Mutating a nanobody against a PqqD family protein

The target is a PqqD family protein from Leptolyngbya: MLKHPQITLTDSLLNQQKYQIADDVLYRQVDTEAILLSISGGAYYSLNETSIYIWDALKNQQPLASAVDRILDEYDVERTQVLTDLQQVLQDLSAYGLISPVNLE

The starting nanobody, numbered sequentially rather than by an antibody scheme, is: QVQLVESGGGLVQPGGSLRLSCAASGSTVSLYDHGWYRQAPGKQRELVAHITSSGITLYADSVKGRFTISRDNAKNTVYLQMNSLKPEDTAVYYCNEREAIPVLPGIHKLGPPRSWGQGTQVTVSS

This is the structural model for those sequences.
Amino acid sequence: MLKHPQITLTDSLLNQQKYQIADDVLYRQVDTEAILLSISGGAYYSLNETSIYIWDALKNQQPLASAVDRILDEYDVERTQVLTDLQQVLQDLSAYGLISPVNLE
Amino acid sequence: QVQLVESGGGLVQPGGSLRLSCAASGSTVSLYDHGWYRQAPGKQRELVAHITSSGITLYADSVKGRFTISRDNAKNTVYLQMNSLKPEDTAVYYCNEREAIPVLPGIHKLGPPRSWGQGTQVTVSS
């Protein structure tokens, strides 16, 4: 089974790439976790505590670097680990139609 | 073949309450996801509330805090409790049933609706 190549994010890419959220995404946060549902995307996805910061940045059309900064400010983790986790969340959300990249011209 | 029958609609004044029922036959409701949708005249059908087979509930922003989706497995029925009703809630309400397939940790793919009900009218008017 072919897998998408792993994407390595840099701080520059975090500020330049934008994503749009599918039009019909519903969101529910329960304590420190959340669930996203898209009927048009045909899927739902569970967000852990730190992935909620990523979603907030996408929803508010803020740079993803701001989500990384918030995670580093609140958690004792390495920046490279945060970028790896962010890359995986973006790949999963995109693969199941919850977000799509926006071309910047 | 899965059949869903909605009931419980009617005419109610603003601020009132109604409970809609979606009775299923030909399936076991605890094994599937269910959604309540509504369609006002001239508008597209929109999702109002969703309940996963594991019992997680989600709501459109327009109804959060006022509507509650629930399931009674013994009666094989899905409910929508609608409180604090407003004129903009006036619509035909439909339920559906979908398979949810776990494809990765934390990710479920939704199948197409296995069935739709025929709808029940809710009218909120003074």

All structures and binding effects here are computed, not measured, and may be mistaken.

The first trial makes the mutation Y59Q in the nanobody's CDR2 loop, where the tyrosine only grazes the target's L26. The variant ranks about level with the starting design, which remains the current lead. Glutamine is just as marginal a neighbor for L26, so there is probably little interaction to gain or lose.

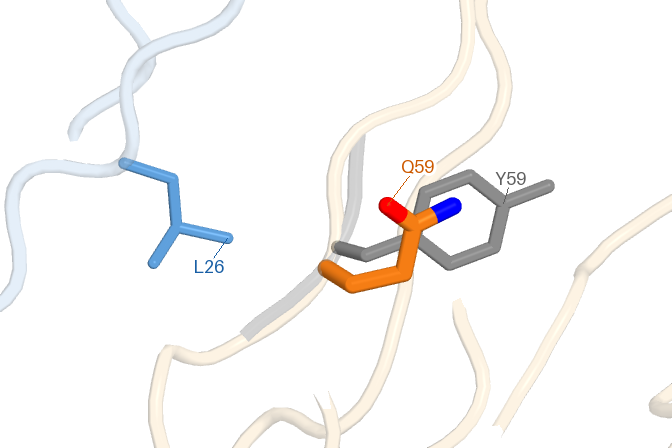
Y59Q beside target L26, with the old side chain in gray, the new one in orange and the target in blue. These views use one predicted model apiece and draw its polar contacts as dashes; some don't hold up in repeat predictions, and the text doesn't count them.

Next comes L58F, one position earlier in CDR2. The leucine lies against the target's L26, Y27, R28, I35 and L37, a largely hydrophobic patch of strand residues. The mutation is computed to be favorable and joins the current lead. Phenylalanine covers the same patch apart from Y27, and elsewhere the nanobody's D33 gains a hydrogen bond to target Y44. The broader ring may cover this greasy surface more fully than leucine does.

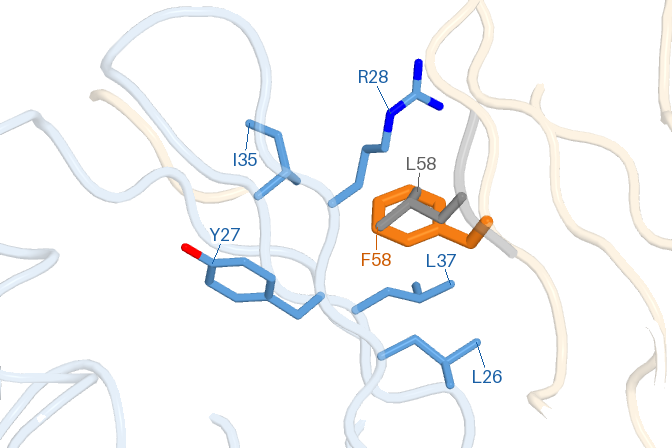
L58F among target residues L26, Y27, R28, I35 and L37.

The third trial combines T57E in CDR2 with L110K in CDR3. T57 hydrogen bonds to target R28 through both backbone and side chain. L110 rests on target G42 and Y44 and shares a backbone hydrogen bond with G42. The pair ranks far lower than the current lead and is dropped. The variant cannot be placed reliably on the target, so its contacts are unknown. Each mutation brings a charge into the interface, where shedding water could be costly, and either might be responsible.

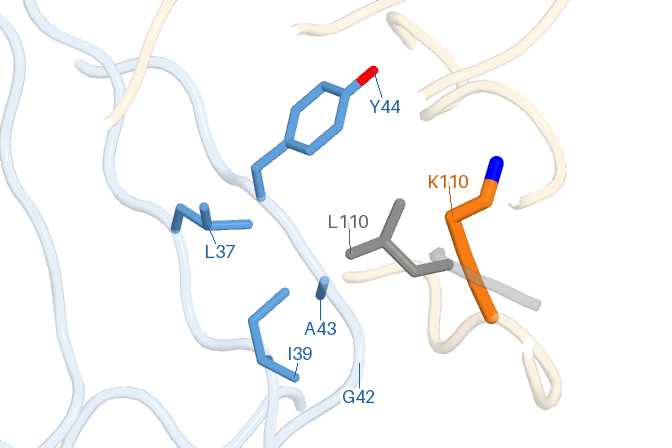
L110K, overlaid on the earlier design's pose, with target L37, I39, G42, A43 and Y44.

T52L and G106R are tried together. T52, in CDR2, touches target Y44, while G106, in CDR3, offers only a backbone hydrogen bond to the backbone of target S46. This design is superior by the score, and both mutations carry forward. L52 still meets Y44, though the bond from nanobody D33 to that tyrosine disappears. R106 keeps the backbone pairing, adds another hydrogen bond to the S46 backbone and lies along target Y45, S46 and N48. Arginine's long stem and polar tip seem suited to this mixed surface, but leucine may also be a better partner for the Y44 ring, and this trial cannot divide the credit.

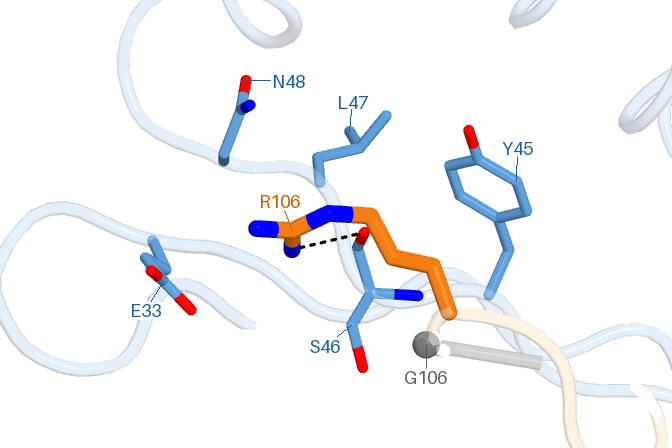
G106R with target E33, Y45, S46, L47 and N48.

The fifth trial makes two CDR3 mutations, R106G and H108I. R106 has the contacts just described, and H108 leans on target Y44 while pairing with its backbone. The combination is computed to be strongly unfavorable, so the current lead stands. Both positions keep their backbone pairing and I108 still touches Y44, but everything the arginine side chain supplied is gone. That loss probably contributes, and a branched isoleucine may also fit against the tyrosine less well than a flat ring.

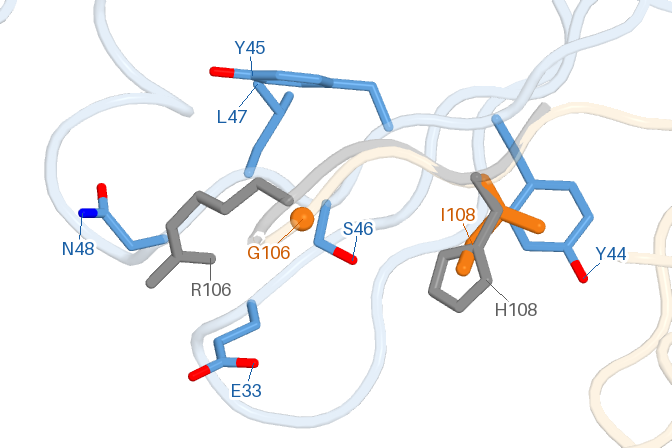
R106G and H108I with target E33 and the stretch from Y44 to N48.

Back in CDR2, F58T is paired with Y59W. In the current lead, F58 contacts target L26, Y27, R28, I35 and L37, while Y59 merely brushes L26. The result is far inferior by the score, and neither mutation is kept. No dependable model of the complex emerges. A small, polar threonine would plausibly leave much of the hydrophobic patch uncovered, although trouble from the bulky tryptophan cannot be excluded.

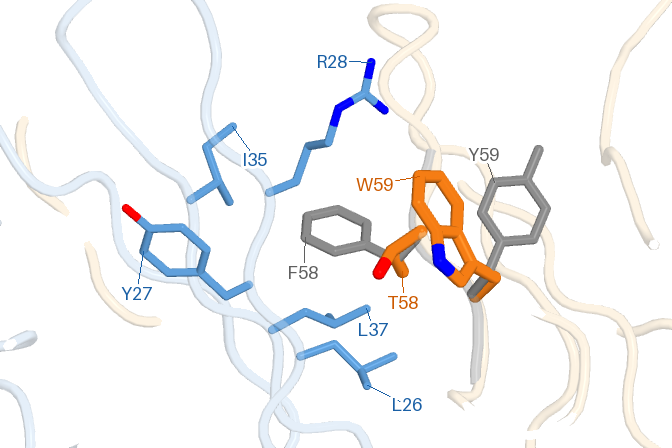
F58T and Y59W, overlaid on the earlier design's pose, with target L26, Y27, R28, I35 and L37.

The seventh trial introduces F58E and L110I, replacing the ring on that same patch and the leucine that sits on target G42 and Y44. It ranks much lower and is set aside. The binding geometry is too uncertain to read contacts from. Burying a carboxylate among leucines and an isoleucine is the likelier problem on chemical grounds, but the shifted branch at position 110 is not tested separately.

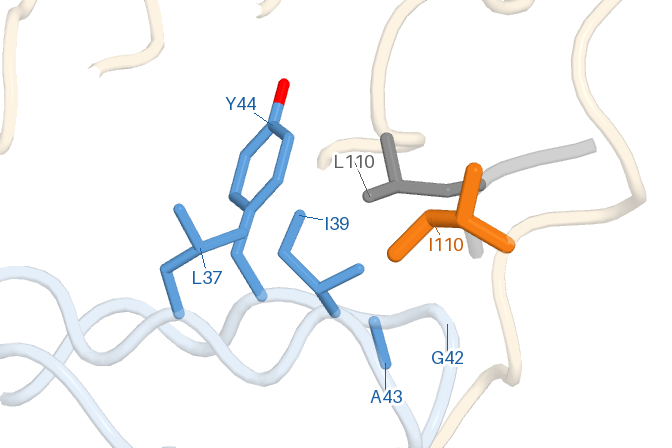
L110I, overlaid on the earlier design's pose, with target L37, I39, G42, A43 and Y44.

L104G and H108W follow, both in CDR3. L104 has only glancing contact with target D92 and Y96, and H108 lies on target Y44. Together they are computed to be favorable, and the variant becomes the current lead. G104 makes no consistent contact with the target. W108 preserves the backbone bond and the packing with Y44, and extends to target S46. The wider indole ring may explain the gain, though glycine could also help by letting the loop bend more easily.

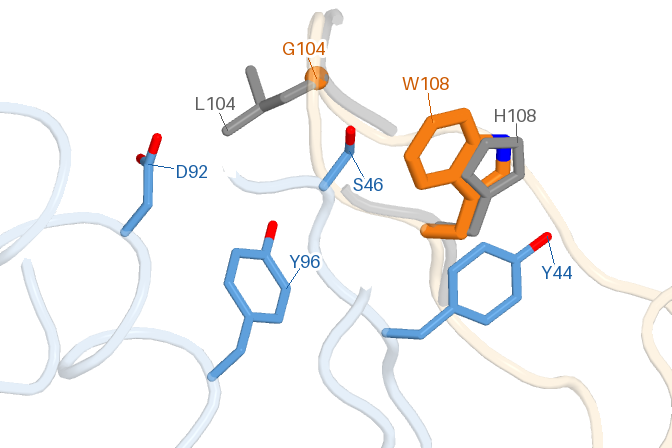
H108W and L104G with target Y44, S46, D92 and Y96.

The ninth trial is the single mutation L110R, at the leucine that touches target G42 and Y44 and bonds to the G42 backbone. By the score it is far inferior, and leucine stays. Arginine still reaches Y44 but loses both the packing and the hydrogen bond with G42, while over in CDR2, F58 loses touch with target Y27. A long, charged side chain appears to unseat this end of CDR3. That suggests L110K could have been damaging in its own right earlier.

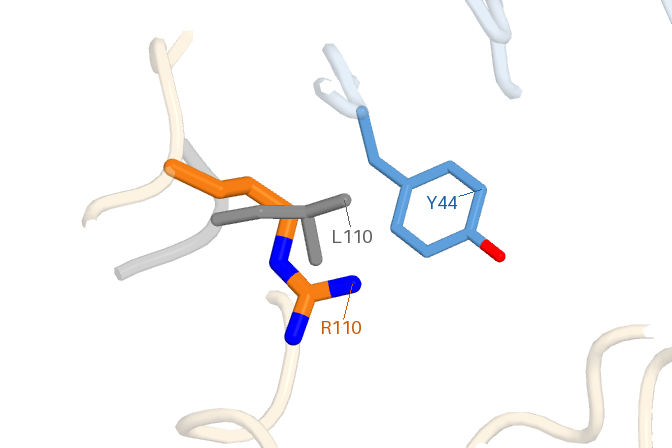
L110R beside target Y44, with the old binder overlaid on the new pose.

Y59F and R106P come next. Y59 skims target L26. In the current lead, R106 retains its contacts with target Y45, S46 and N48, and also shows a further hydrogen bond to S46 and a salt bridge to target E33. The variant ranks lower and is not kept. F59 remains peripheral. Proline holds on to Y45, S46 and the backbone pairing, but gives up the salt bridge, the extra hydrogen bonds and N48. Nearby, nanobody W108 slips off S46, and K109 replaces V103 against target Y96. Losing arginine's polar contacts is the most plausible cost.

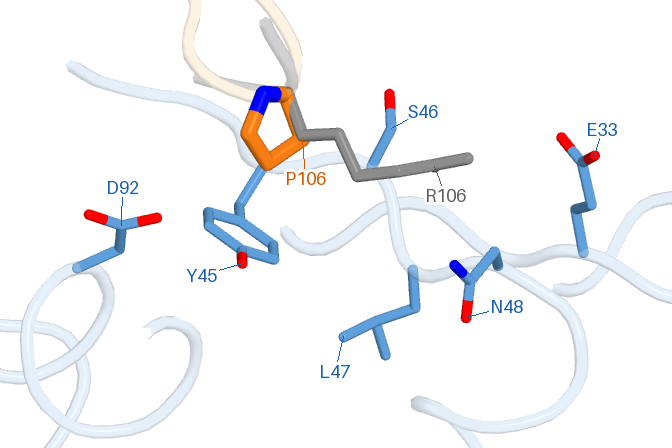
R106P with target E33, Y45, S46, L47, N48 and D92.

The eleventh trial applies W108Y and L110W to two CDR3 residues that share target Y44, with W108 also touching target S46 and L110 target G42. The pair is computed to be unfavorable, leaving the current lead in place. Both backbone bonds survive, but Y108 falls short of S46. W110 keeps the leucine's contacts and adds target L37, which nanobody H50 no longer touches, and nanobody D33 regains its bond to Y44. The smaller ring at 108 may cover too little, or the larger one at 110 may crowd out a neighbor.

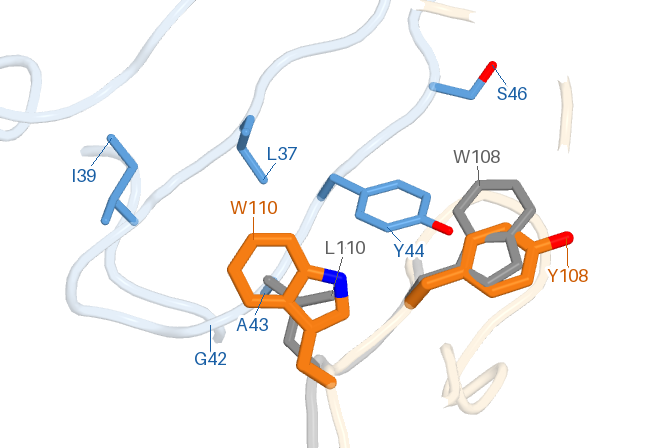
L110W and W108Y with target L37, I39, G42, A43, Y44 and S46.

The next trial makes L52I and F58Y in CDR2. L52 now spans target I35 and Y44, and F58 occupies the patch formed by target L26, Y27, R28, I35 and L37. This design is inferior by the score and is discarded. Neither new side chain packs against I35, although the tyrosine forms a hydrogen bond to its backbone. The new bond apparently does not make up for the lost hydrophobic contact, but the cost cannot be assigned to one mutation.

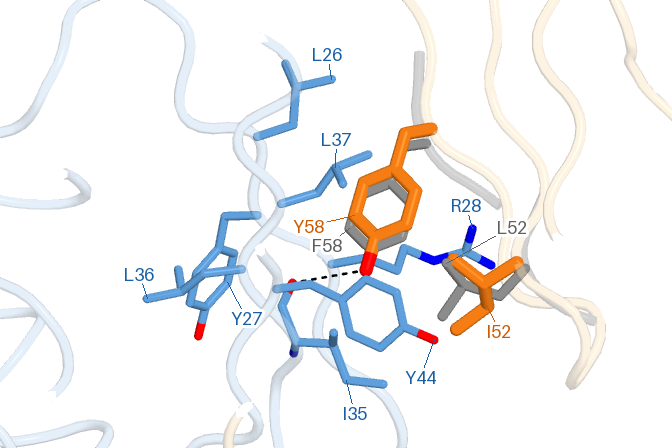
F58Y and L52I with target L26, Y27, R28, I35, L37 and Y44.

In the thirteenth trial, F58L restores the original leucine on that patch, and I107R replaces a CDR3 isoleucine nestled against target Y45 and Y96. The variant ranks lower, so F58 and I107 remain. Both new residues touch the same partners as the old ones. Elsewhere, nanobody L47 gains target L26, while nanobody I56 and V103 lose target R28 and Y96, respectively. These contacts do not clearly explain the result, though it agrees with the earlier preference for phenylalanine at 58. The arginine's share is unknown.

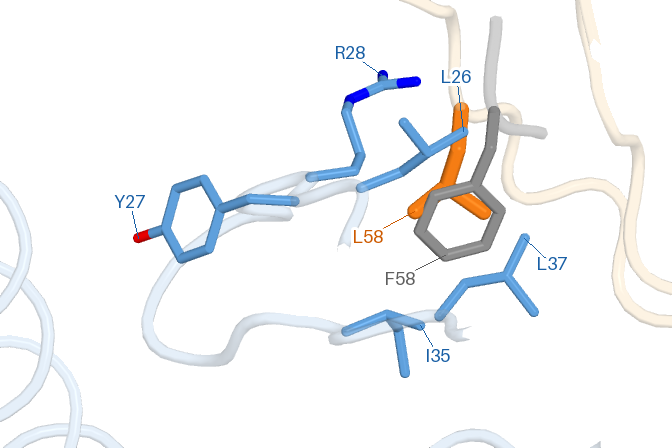
F58L among target L26, Y27, R28, I35 and L37.

Y59L is then tested alone, at the tyrosine on the fringe of target L26. It is computed to be roughly neutral, and the current lead keeps its tyrosine. Leucine hardly reaches L26 either, which supports the idea that this side chain does little at the interface.

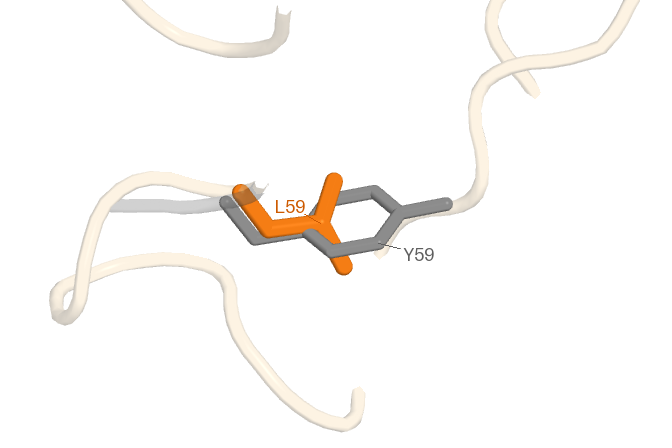
Y59L, with no target residue near enough to be drawn.

The fifteenth trial is T57S, at the CDR2 threonine that hydrogen bonds to target R28. The two designs are comparable by the score, and T57 is retained. Serine makes the same backbone and side-chain bonds, so threonine's methyl group seems dispensable.

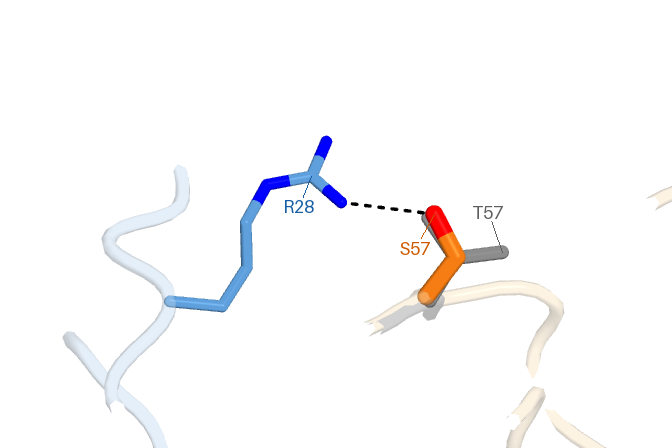
T57S beside target R28.

R106I replaces the CDR3 arginine that forms a salt bridge with target E33, hydrogen bonds to S46 and lies along Y45 and N48. The mutation is computed to be unfavorable and is not adopted. Isoleucine keeps the backbone pairing and the packing with Y45 and S46, and nanobody K109 picks up target Y96, but E33, N48 and the extra hydrogen bonds are lost. With no second mutation involved, this is the clearest sign that arginine's reach and polar tip matter, and it fits the glycine and proline variants too.

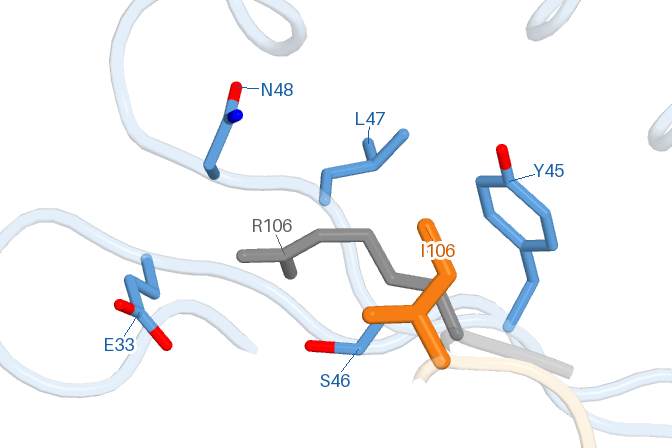
R106I with target E33, Y45, S46, L47 and N48.

The best design overall is the one from the eighth trial, carrying T52L, L58F, L104G, G106R and H108W. It ranks far higher than the start, and its interface is predicted with confidence. Its sequence is: QVQLVESGGGLVQPGGSLRLSCAASGSTVSLYDHGWYRQAPGKQRELVAHILSSGITFYADSVKGRFTISRDNAKNTVYLQMNSLKPEDTAVYYCNEREAIPVGPRIWKLGPPRSWGQGTQVTVSS

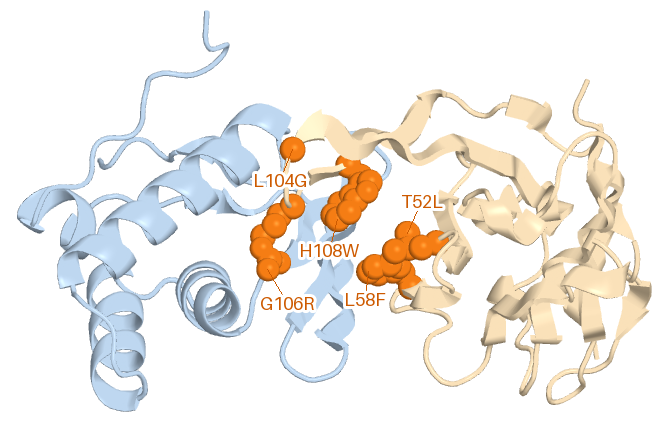
The final complex, with the target in pale blue, the nanobody in pale orange and the side chains that differ from the start as orange spheres.

The predictions favor a binder whose CDR2 covers the target's hydrophobic patch around L26, I35 and L37. Phenylalanine at 58 does this best among the residues tried, alongside a leucine at 52 that spans target I35 and Y44. At 57, either threonine or serine supplies a hydroxyl for target R28, while position 59 accepts glutamine or leucine with little effect.

In CDR3, the predictions favor backbone hydrogen bonds from positions 106, 108 and 110 to target S46, Y44 and G42. The preferred side chains are arginine at 106, reaching toward target E33, and leucine at 110. Isoleucine at 107, tryptophan at 108 and glycine at 104 also belong to the best design, though their support comes only from paired mutations. The clearest things to avoid are a positive charge at 110 and a shorter, nonpolar residue at 106. The paired trials also caution against small or polar residues at 58, a charge at 57 or 107, and a bulky ring at 110.